Client: The target is a bacterial HicB-like antitoxin domain-containing protein: MRYLVIYEPSDDGFGAYVPDLPGCVAVGDTRAEVEQLIREAIALHVADMRASGQPVPPPTTQSELVELQEA

My starting nanobody is: QWQLVESGGGLVQAGGSLRLSCTASGFSLKDYVTGWYRQTAGNEREWVAFIYTTGGTEYADSVKGRFTISRDNAKNTVYLQMNSLKPEDTAVYYCAAADVENPDEEHWGQGTPVTVSS

Here is the predicted structure of the unmutated complex.
């Protein structure tokens, strides 16, 4: 199972979130740190959904890079 | 036998404080991301706070600035310090732990009820 992760730079670090897992977020100082942290956040949130009997949302979000023509 | 046991819940007036504890036996919490979740009477379950294996923390916006999660590895315990409590914080609070490297090893508490009266 592979979830799409979105990474966003901020003024003083990086953030990440998982569109298919509401509330699954991580914040850190560097992109590399946040990559590790979001994996832990995913593991915990999926574990909680299973234990509480909630269905685990499947990874359905897709992304695309769209090229715009340069003038 | 591997266990997570929550404690510290109870009845408190709005504006008050409680400290929840989540103690592990049979495994070491230092190797697990650990967090608190809460479930209201309306069956809404939401994350509250978690602490990474590295010691970094995350908080839901609804509790940021009021709640603090911490870990004491010597006591194998994770705490949730809840200050400035509101009636909206009323829920059953659950502790959970997960290991990215062993995703099938999941550990759960039984829950500790918190009631905040106005």
């Amino acid at each position: 199972m592979r979830y799409l992760v979105i990474y966003e730079p901020s003024d003083d670090g990086f953030g990440a979130y998982v569109p298919d897992l509401p509330g699954c977020v991580a914040v850190g100082d560097t992109r590399a740190e946040v990559e590790q942290l979001i994996r832990e956040a995913i593991a915990l949130h999926v574990a909680d959904m299973r234990a509480s009997g909630q269905p685990v949302p499947p990874p359905t979000t897709q992304s695309e890079l769209v090229e715009l023509q340069e003038a | 036998q591997w266990q997570l046991v929550e404690s510290g819940g109870g009845l408190v007036q709005a504006g008050g404080s409680l400290r929840l504890s989540c103690t592990a036996s049979g495994f070491s919490l230092k190797d697990y991301v650990t967090g608190w979740y809460r479930q209201t009477a309306g069956n809404e379950r939401e994350w509250v706070a978690f602490i990474y294996t590295t010691g970094g923390t995350e908080y839901a916006d609804s509790v940021k600035g009021r709640f603090t999660i911490s870990r004491d590895n010597a006591k194998n315990t994770v705490y949730l310090q809840m200050n400035s409590l509101k009636p909206e914080d009323t829920a059953v609070y659950y502790c959970a732990a997960a290991d990215v490297e062993n995703p099938d090893e999941e550990h759960w508490g039984q829950g500790t009820p918190v009631t905040v009266s106005s």

How does it sit?

Consultant: All structures and outcomes here are computed, with no binder made or tested. Numbering is sequential along each chain. The binder's CDR loops and framework cover a target helix, with Val33, Tyr37, Phe50 and Ala98 surrounding target Leu44. CDR2 also reaches the target strand at Val25 to Val27.

Client: Thr53 hydrogen-bonds to target Glu40, Val100 rests against target Arg39 and Glu40, and Glu106 grazes target Arg50. Assess whether T53Q, V100K and E106F damage binding.

Consultant: They do; predicted binding suffers greatly, and no reliable pose emerges. Larger side chains may crowd target Glu40, though no replacement is isolated.

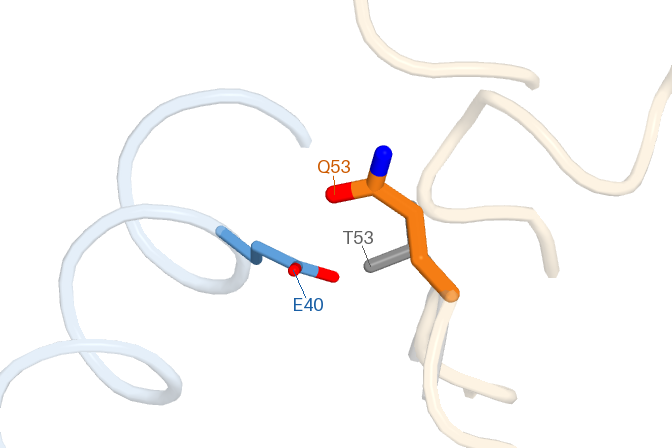
T53Q overlaid on the parent pose beside target Glu40, with the old side chain gray, the new orange and target residues blue. Only one of the repeated predictions is pictured each time, with dashes for its possible hydrogen bonds; only those that persist from model to model count as bonds in the text.

Client: Ala97 brushes target Leu44. What's your best estimate for A97K with V100L, beside target Arg39 and Glu40?

Consultant: Binding weakens sharply, by this estimate. The binder's placement is uncertain, perhaps because CDR3 lacks room for the added bulk.

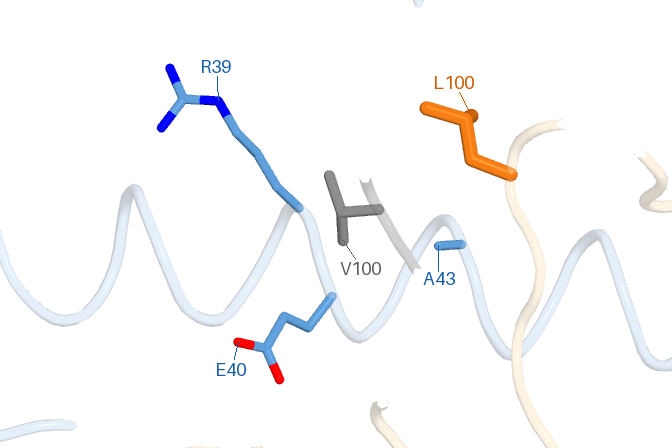
V100L overlaid on the parent pose near target Arg39, Glu40 and Ala43.

Client: Thr54 grazes target Leu37, Glu58 contacts target Ala26 and the Val27 backbone, and Glu106 skims target Arg50. Report the expected outcome of T54N, E58Q and E106A.

Consultant: Likely improved, making this the parent sequence. Asn54 brushes target Glu33 and Leu37, Gln58 keeps the hydrogen bond to target Val27, and Ala106 meets target Ala47. Shedding two negative charges may suit this acidic target.

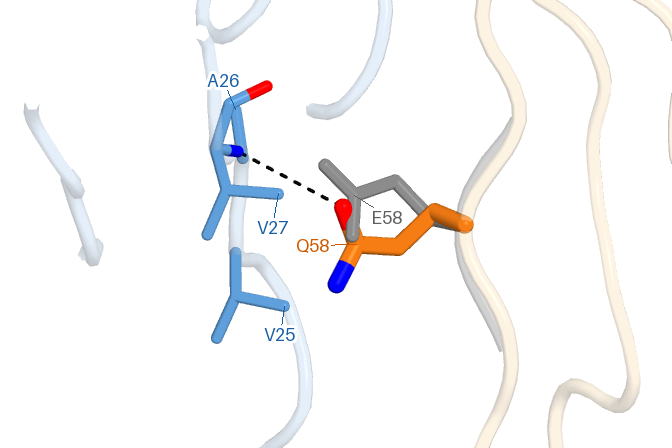
E58Q beside target Val25, Ala26 and Val27.

Client: Asn54 has only those light contacts, and Ala97 skims target Leu44. What happens with N54H and A97K?

Consultant: Predicted binding gets weaker. His54 leans on target Leu37 and Lys97 grazes target Leu44 and Ala47, but Asp104 loses a salt bridge to target Arg50, which may explain the decline.

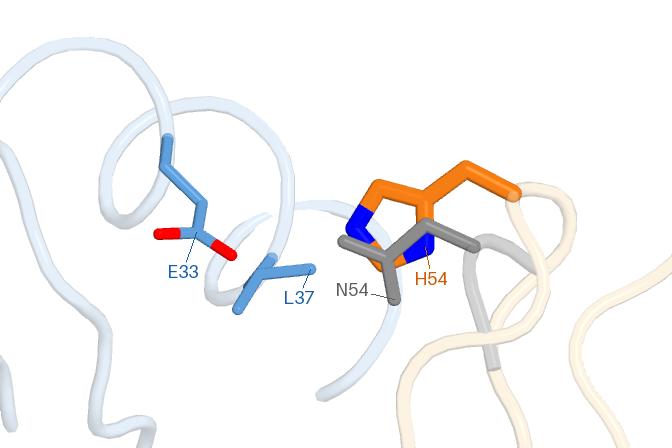
N54H near target Glu33 and Leu37.

Client: Phe50 lies against target Ala41, Leu44 and His45, while Thr53 holds target Glu40. Would F50W with T53H help or hurt?

Consultant: Hurt badly, the prediction says, leaving no dependable pose. Tryptophan may be too large, or histidine may disrupt threonine's hydrogen bonds.

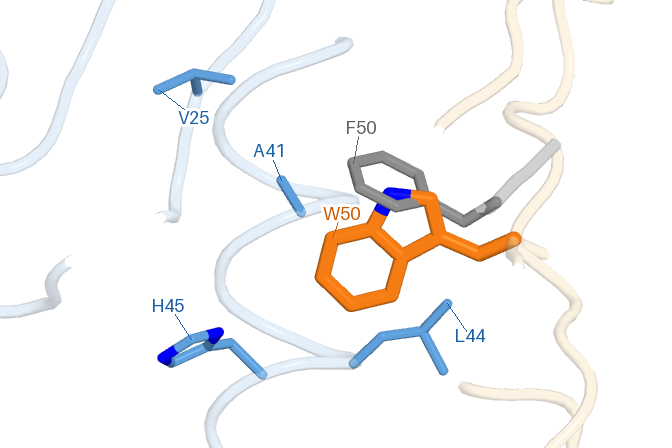
F50W among target Val25, Ala41, Leu44 and His45.

Client: Ser28 makes no lasting contact, and Val100 touches target Arg39 and Glu40. Assess whether S28T with V100A damages binding.

Consultant: It doesn't; predicted binding improves, and both replacements carry forward. Thr28 stays uninvolved, while Ala100 keeps valine's partners. Tyr52 gains target Ala26 and a hydrogen bond to the target Val25 backbone, although some contacts, including Asp104's salt bridge, disappear. The smaller alanine may let the binder settle differently.

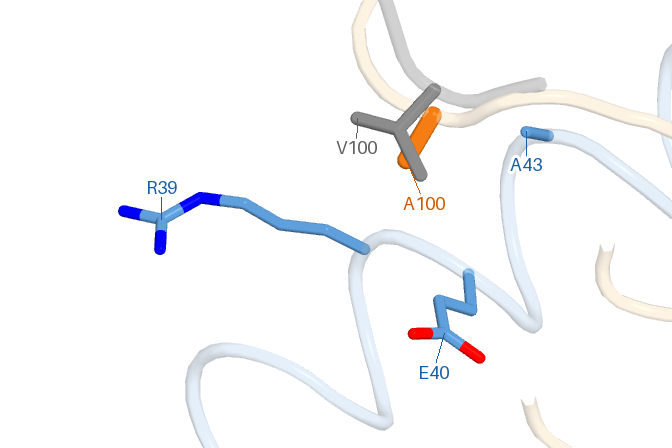
V100A beside target Arg39, Glu40 and Ala43.

Client: Val33 covers target Glu40 and Leu44, and Asp99 grazes target Ala43. Could you estimate whether V33N with D99L strengthens, weakens or preserves binding?

Consultant: Weakens it greatly, by this estimate, with no convincing pose. Polar asparagine probably makes a poor neighbour for target Leu44, though Leu99 could contribute.

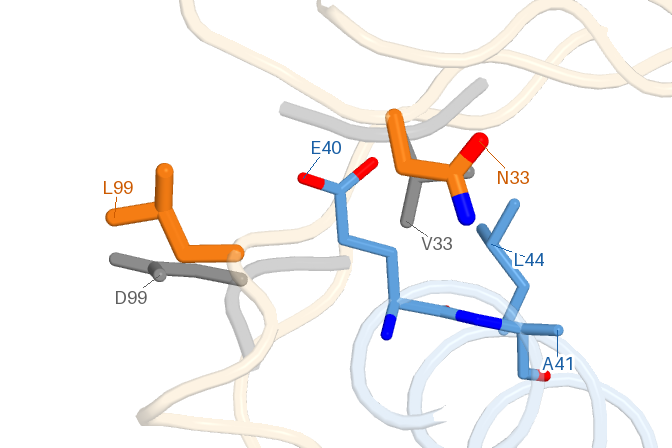
V33N and D99L with target Glu40, Ala41 and Leu44.

Client: Gly35 just reaches target Leu44, which Phe50 presses against. Report the expected outcome of G35I with F50W.

Consultant: Likely severely impaired relative to the parent sequence. No clear docking emerges, and both replacements plausibly overfill the space around that leucine.

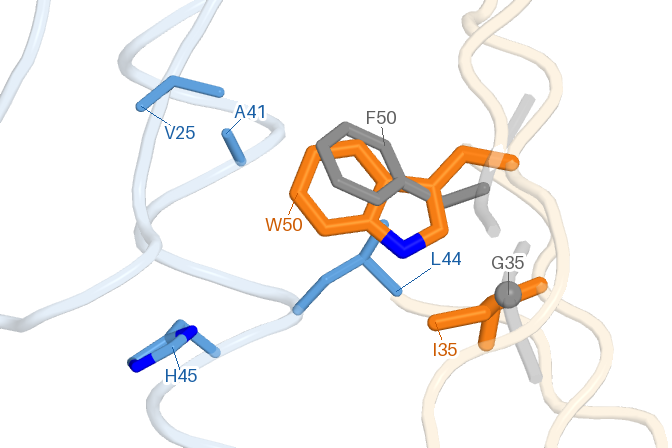
F50W and G35I with target Val25, Ala41, Leu44 and His45.

Client: Tyr52 spans target Val25, Ala26, Leu37 and Glu40, while Ala97 and Asp99 skim the helix. What happens with Y52N, A97I and D99T?

Consultant: Modelled binding gets much weaker, and the pose is unresolved. Losing the aromatic ring between strand and helix is one possible cause.

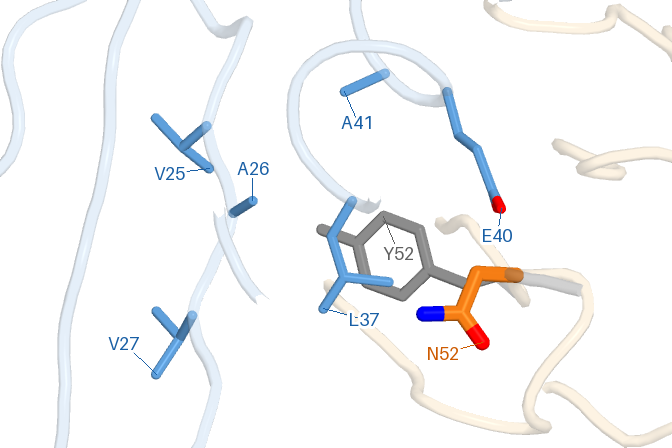
Y52N overlaid on the parent pose near target Val25, Ala26, Leu37 and Glu40.

Client: Lys30 has no steady partner, Asn54 now hydrogen-bonds to target Glu33, and Asp99 brushes target Ala43. Would K30R, N54S and D99N help or hurt?

Consultant: Neither, really, as predicted, so the parent sequence stays. Arg30 and Asn99 behave like their predecessors, and Ser54 merely grazes target Leu37. Gln58 takes over Tyr52's bond to target Val25, so gains may offset losses.

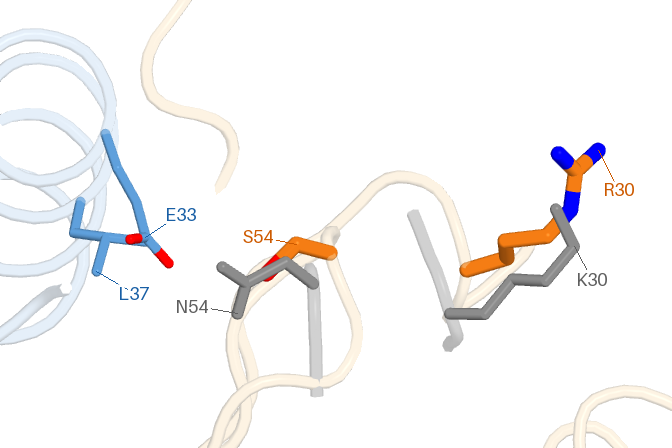
N54S and K30R with target Glu33 and Leu37.

Client: Phe50 covers the helix, and Tyr52 links it to the strand. Assess whether F50V with Y52P damages binding.

Consultant: It does; computed binding suffers heavily. Val50 retains only target Leu44, Pro52 only target Leu37, and Asn54 loses its hydrogen bond. Removing both rings probably leaves the interface underfilled.

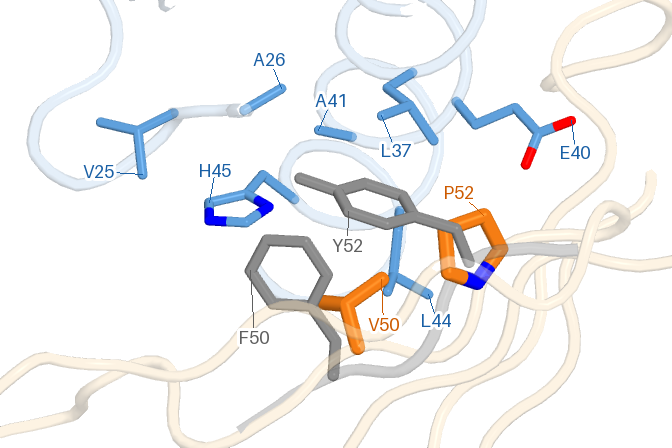
Y52P and F50V with target Val25, Leu37, Glu40 and Leu44.

Client: Asn54 bonds to target Glu33, Gln58 now skims the strand, and Ala100 meets target Arg39 and Glu40. What's your estimate for N54S, Q58A and A100V?

Consultant: Binding weakens, by this estimate. Ser54 loses the bond, Ala58 leaves the strand, and Val100 adds no partners, so apparently little compensates.

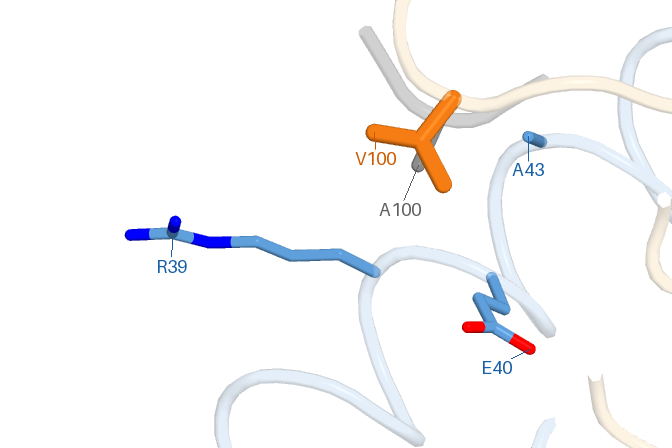
A100V beside target Arg39, Glu40 and Ala43.

Client: Phe50 contacts target Ala41, Leu44 and His45, while Pro103 has no stable contact. Report the expected outcome of F50R with P103L.

Consultant: Likely greatly improved, and this variant becomes the parent sequence. Binder Arg50 lies against target Ala41 and Leu44 and hydrogen-bonds to the target Val25 backbone, a role that seems to suit its long stem and polar tip. Leu103 rests on target Ala43, its backbone bonds to target Arg50, and Asp104 regains its salt bridge. Either replacement could drive the gain.

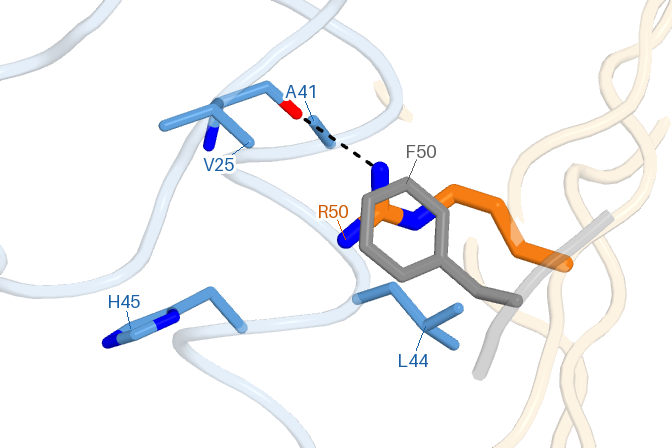
F50R among target Val25, Ala41, Leu44 and His45.

Client: Gln58 now hydrogen-bonds to target Val25, and Asp99 grazes target Ala43. What happens with Q58M and D99E?

Consultant: Expected binding gets weaker. Met58 touches target Val25 and Ala26 without that bond, while Glu99 remains peripheral. Both CDR3 links to target Arg50 also vanish, which may matter more.

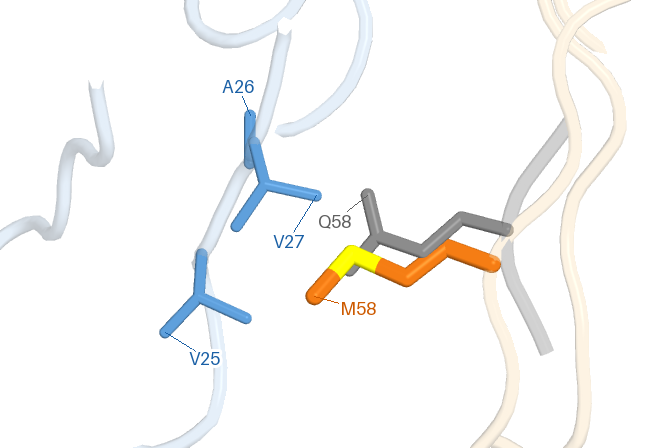
Q58M beside target Val25, Ala26 and Val27.

Client: Thr34 brushes target Leu44, and binder Arg50 and Gln58 both bond to target Val25. Would T34V, R50F and Q58A help or hurt?

Consultant: Hurt greatly, by prediction. Val34 changes little, Phe50 meets target Leu44 and His45, and Ala58 disengages. Losing both strand bonds and the links to target Arg50 probably outweighs the bonds Tyr37 and Tyr52 regain.

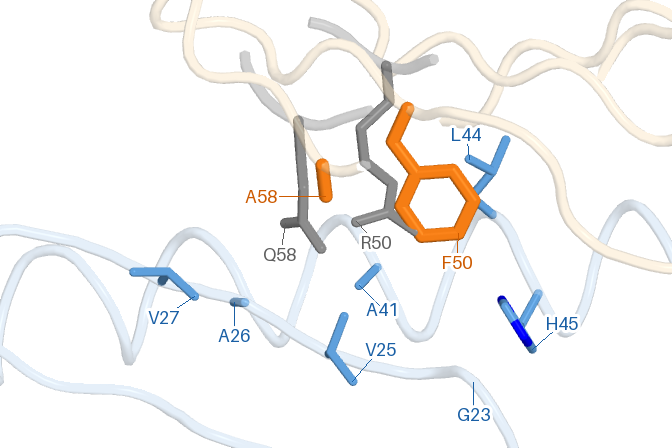
R50F and Q58A with target Val25, Ala41, Leu44 and His45.

Client: Val33 covers target Glu40 and Leu44, Glu101 pairs with target Arg39, and Leu103 holds target Ala43 and Arg50. Assess whether V33K, E101Y and L103W damage binding.

Consultant: They do; predicted binding suffers severely, with no trustworthy pose. A buried charge, a lost salt bridge or excess bulk could each be responsible.

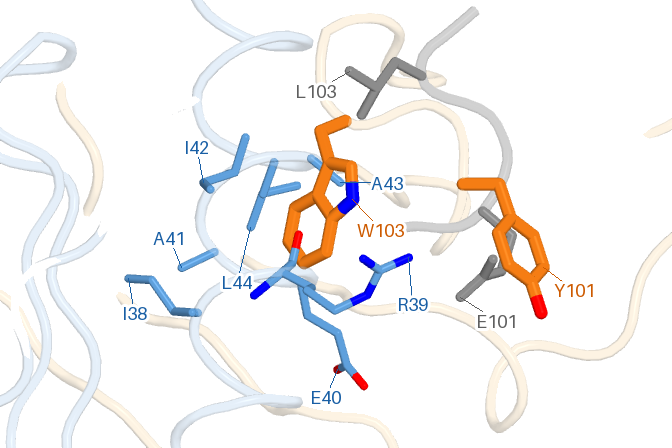
L103W and E101Y overlaid on the parent pose along target Ile38 to Leu44.

Client: Asn54 and Gln58 bond to target Glu33 and Val25, and Ala100 touches target Arg39 and Glu40. What's your estimate for N54S, Q58A and A100V on this parent sequence?

Consultant: Binding is preserved, by this estimate, and the variant isn't adopted. Ser54 and Ala58 lose contact, while Val100 keeps the same partners. Tyr37 regains target His45 and Arg45 regains target Ser52, perhaps cushioning replacements that were costly earlier.

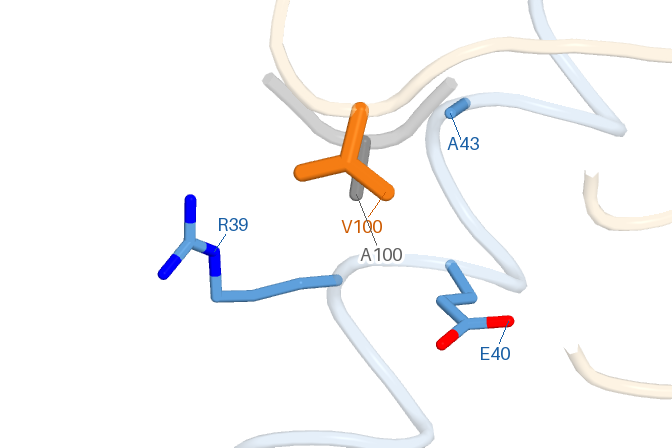
A100V near target Arg39, Glu40 and Ala43.

Client: Which design is best overall?

Consultant: The one carrying S28T, F50R, T54N, E58Q, V100A, P103L and E106A, which has a confidently modelled interface and is predicted to bind far better than the start: QWQLVESGGGLVQAGGSLRLSCTASGFTLKDYVTGWYRQTAGNEREWVARIYTNGGTQYADSVKGRFTISRDNAKNTVYLQMNSLKPEDTAVYYCAAADAENLDEAHWGQGTPVTVSS

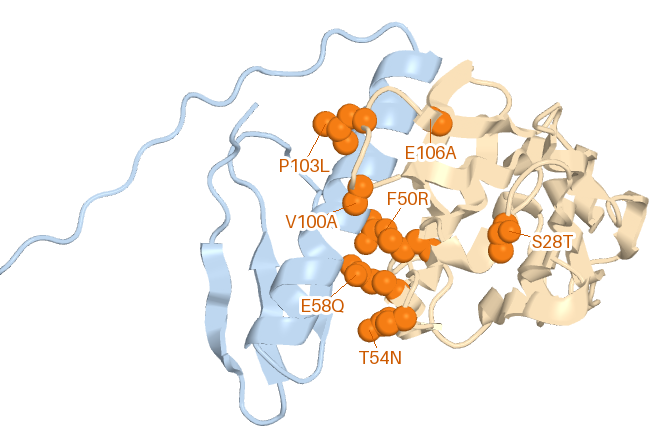
The final complex, with the target pale blue, the binder pale orange and changed side chains as orange spheres.

Client: What does this target want from a binder?

Consultant: The predictions favor a snug, nonpolar surround for target Leu44, built from Val33, Tyr37 and Ala98, with aromatic Tyr52 and hydrogen-bonding Thr53 at target Glu40. They favor arginine at binder position 50, reaching the strand backbone, together with Leu103 on the helix. Small Ala100 fits well, and acidic Glu101 and Asp104 pair with target Arg39 and Arg50. Amides at binder positions 54 and 58 add hydrogen bonds whose value seems to depend on context.

They disfavor variants with polar residues at binder position 33, extra bulk at 35, 53 or 97, tryptophan or valine at 50, no ring at 52, or side chains larger than valine at 100. Those replacements all come in combinations, so each warning is an inference.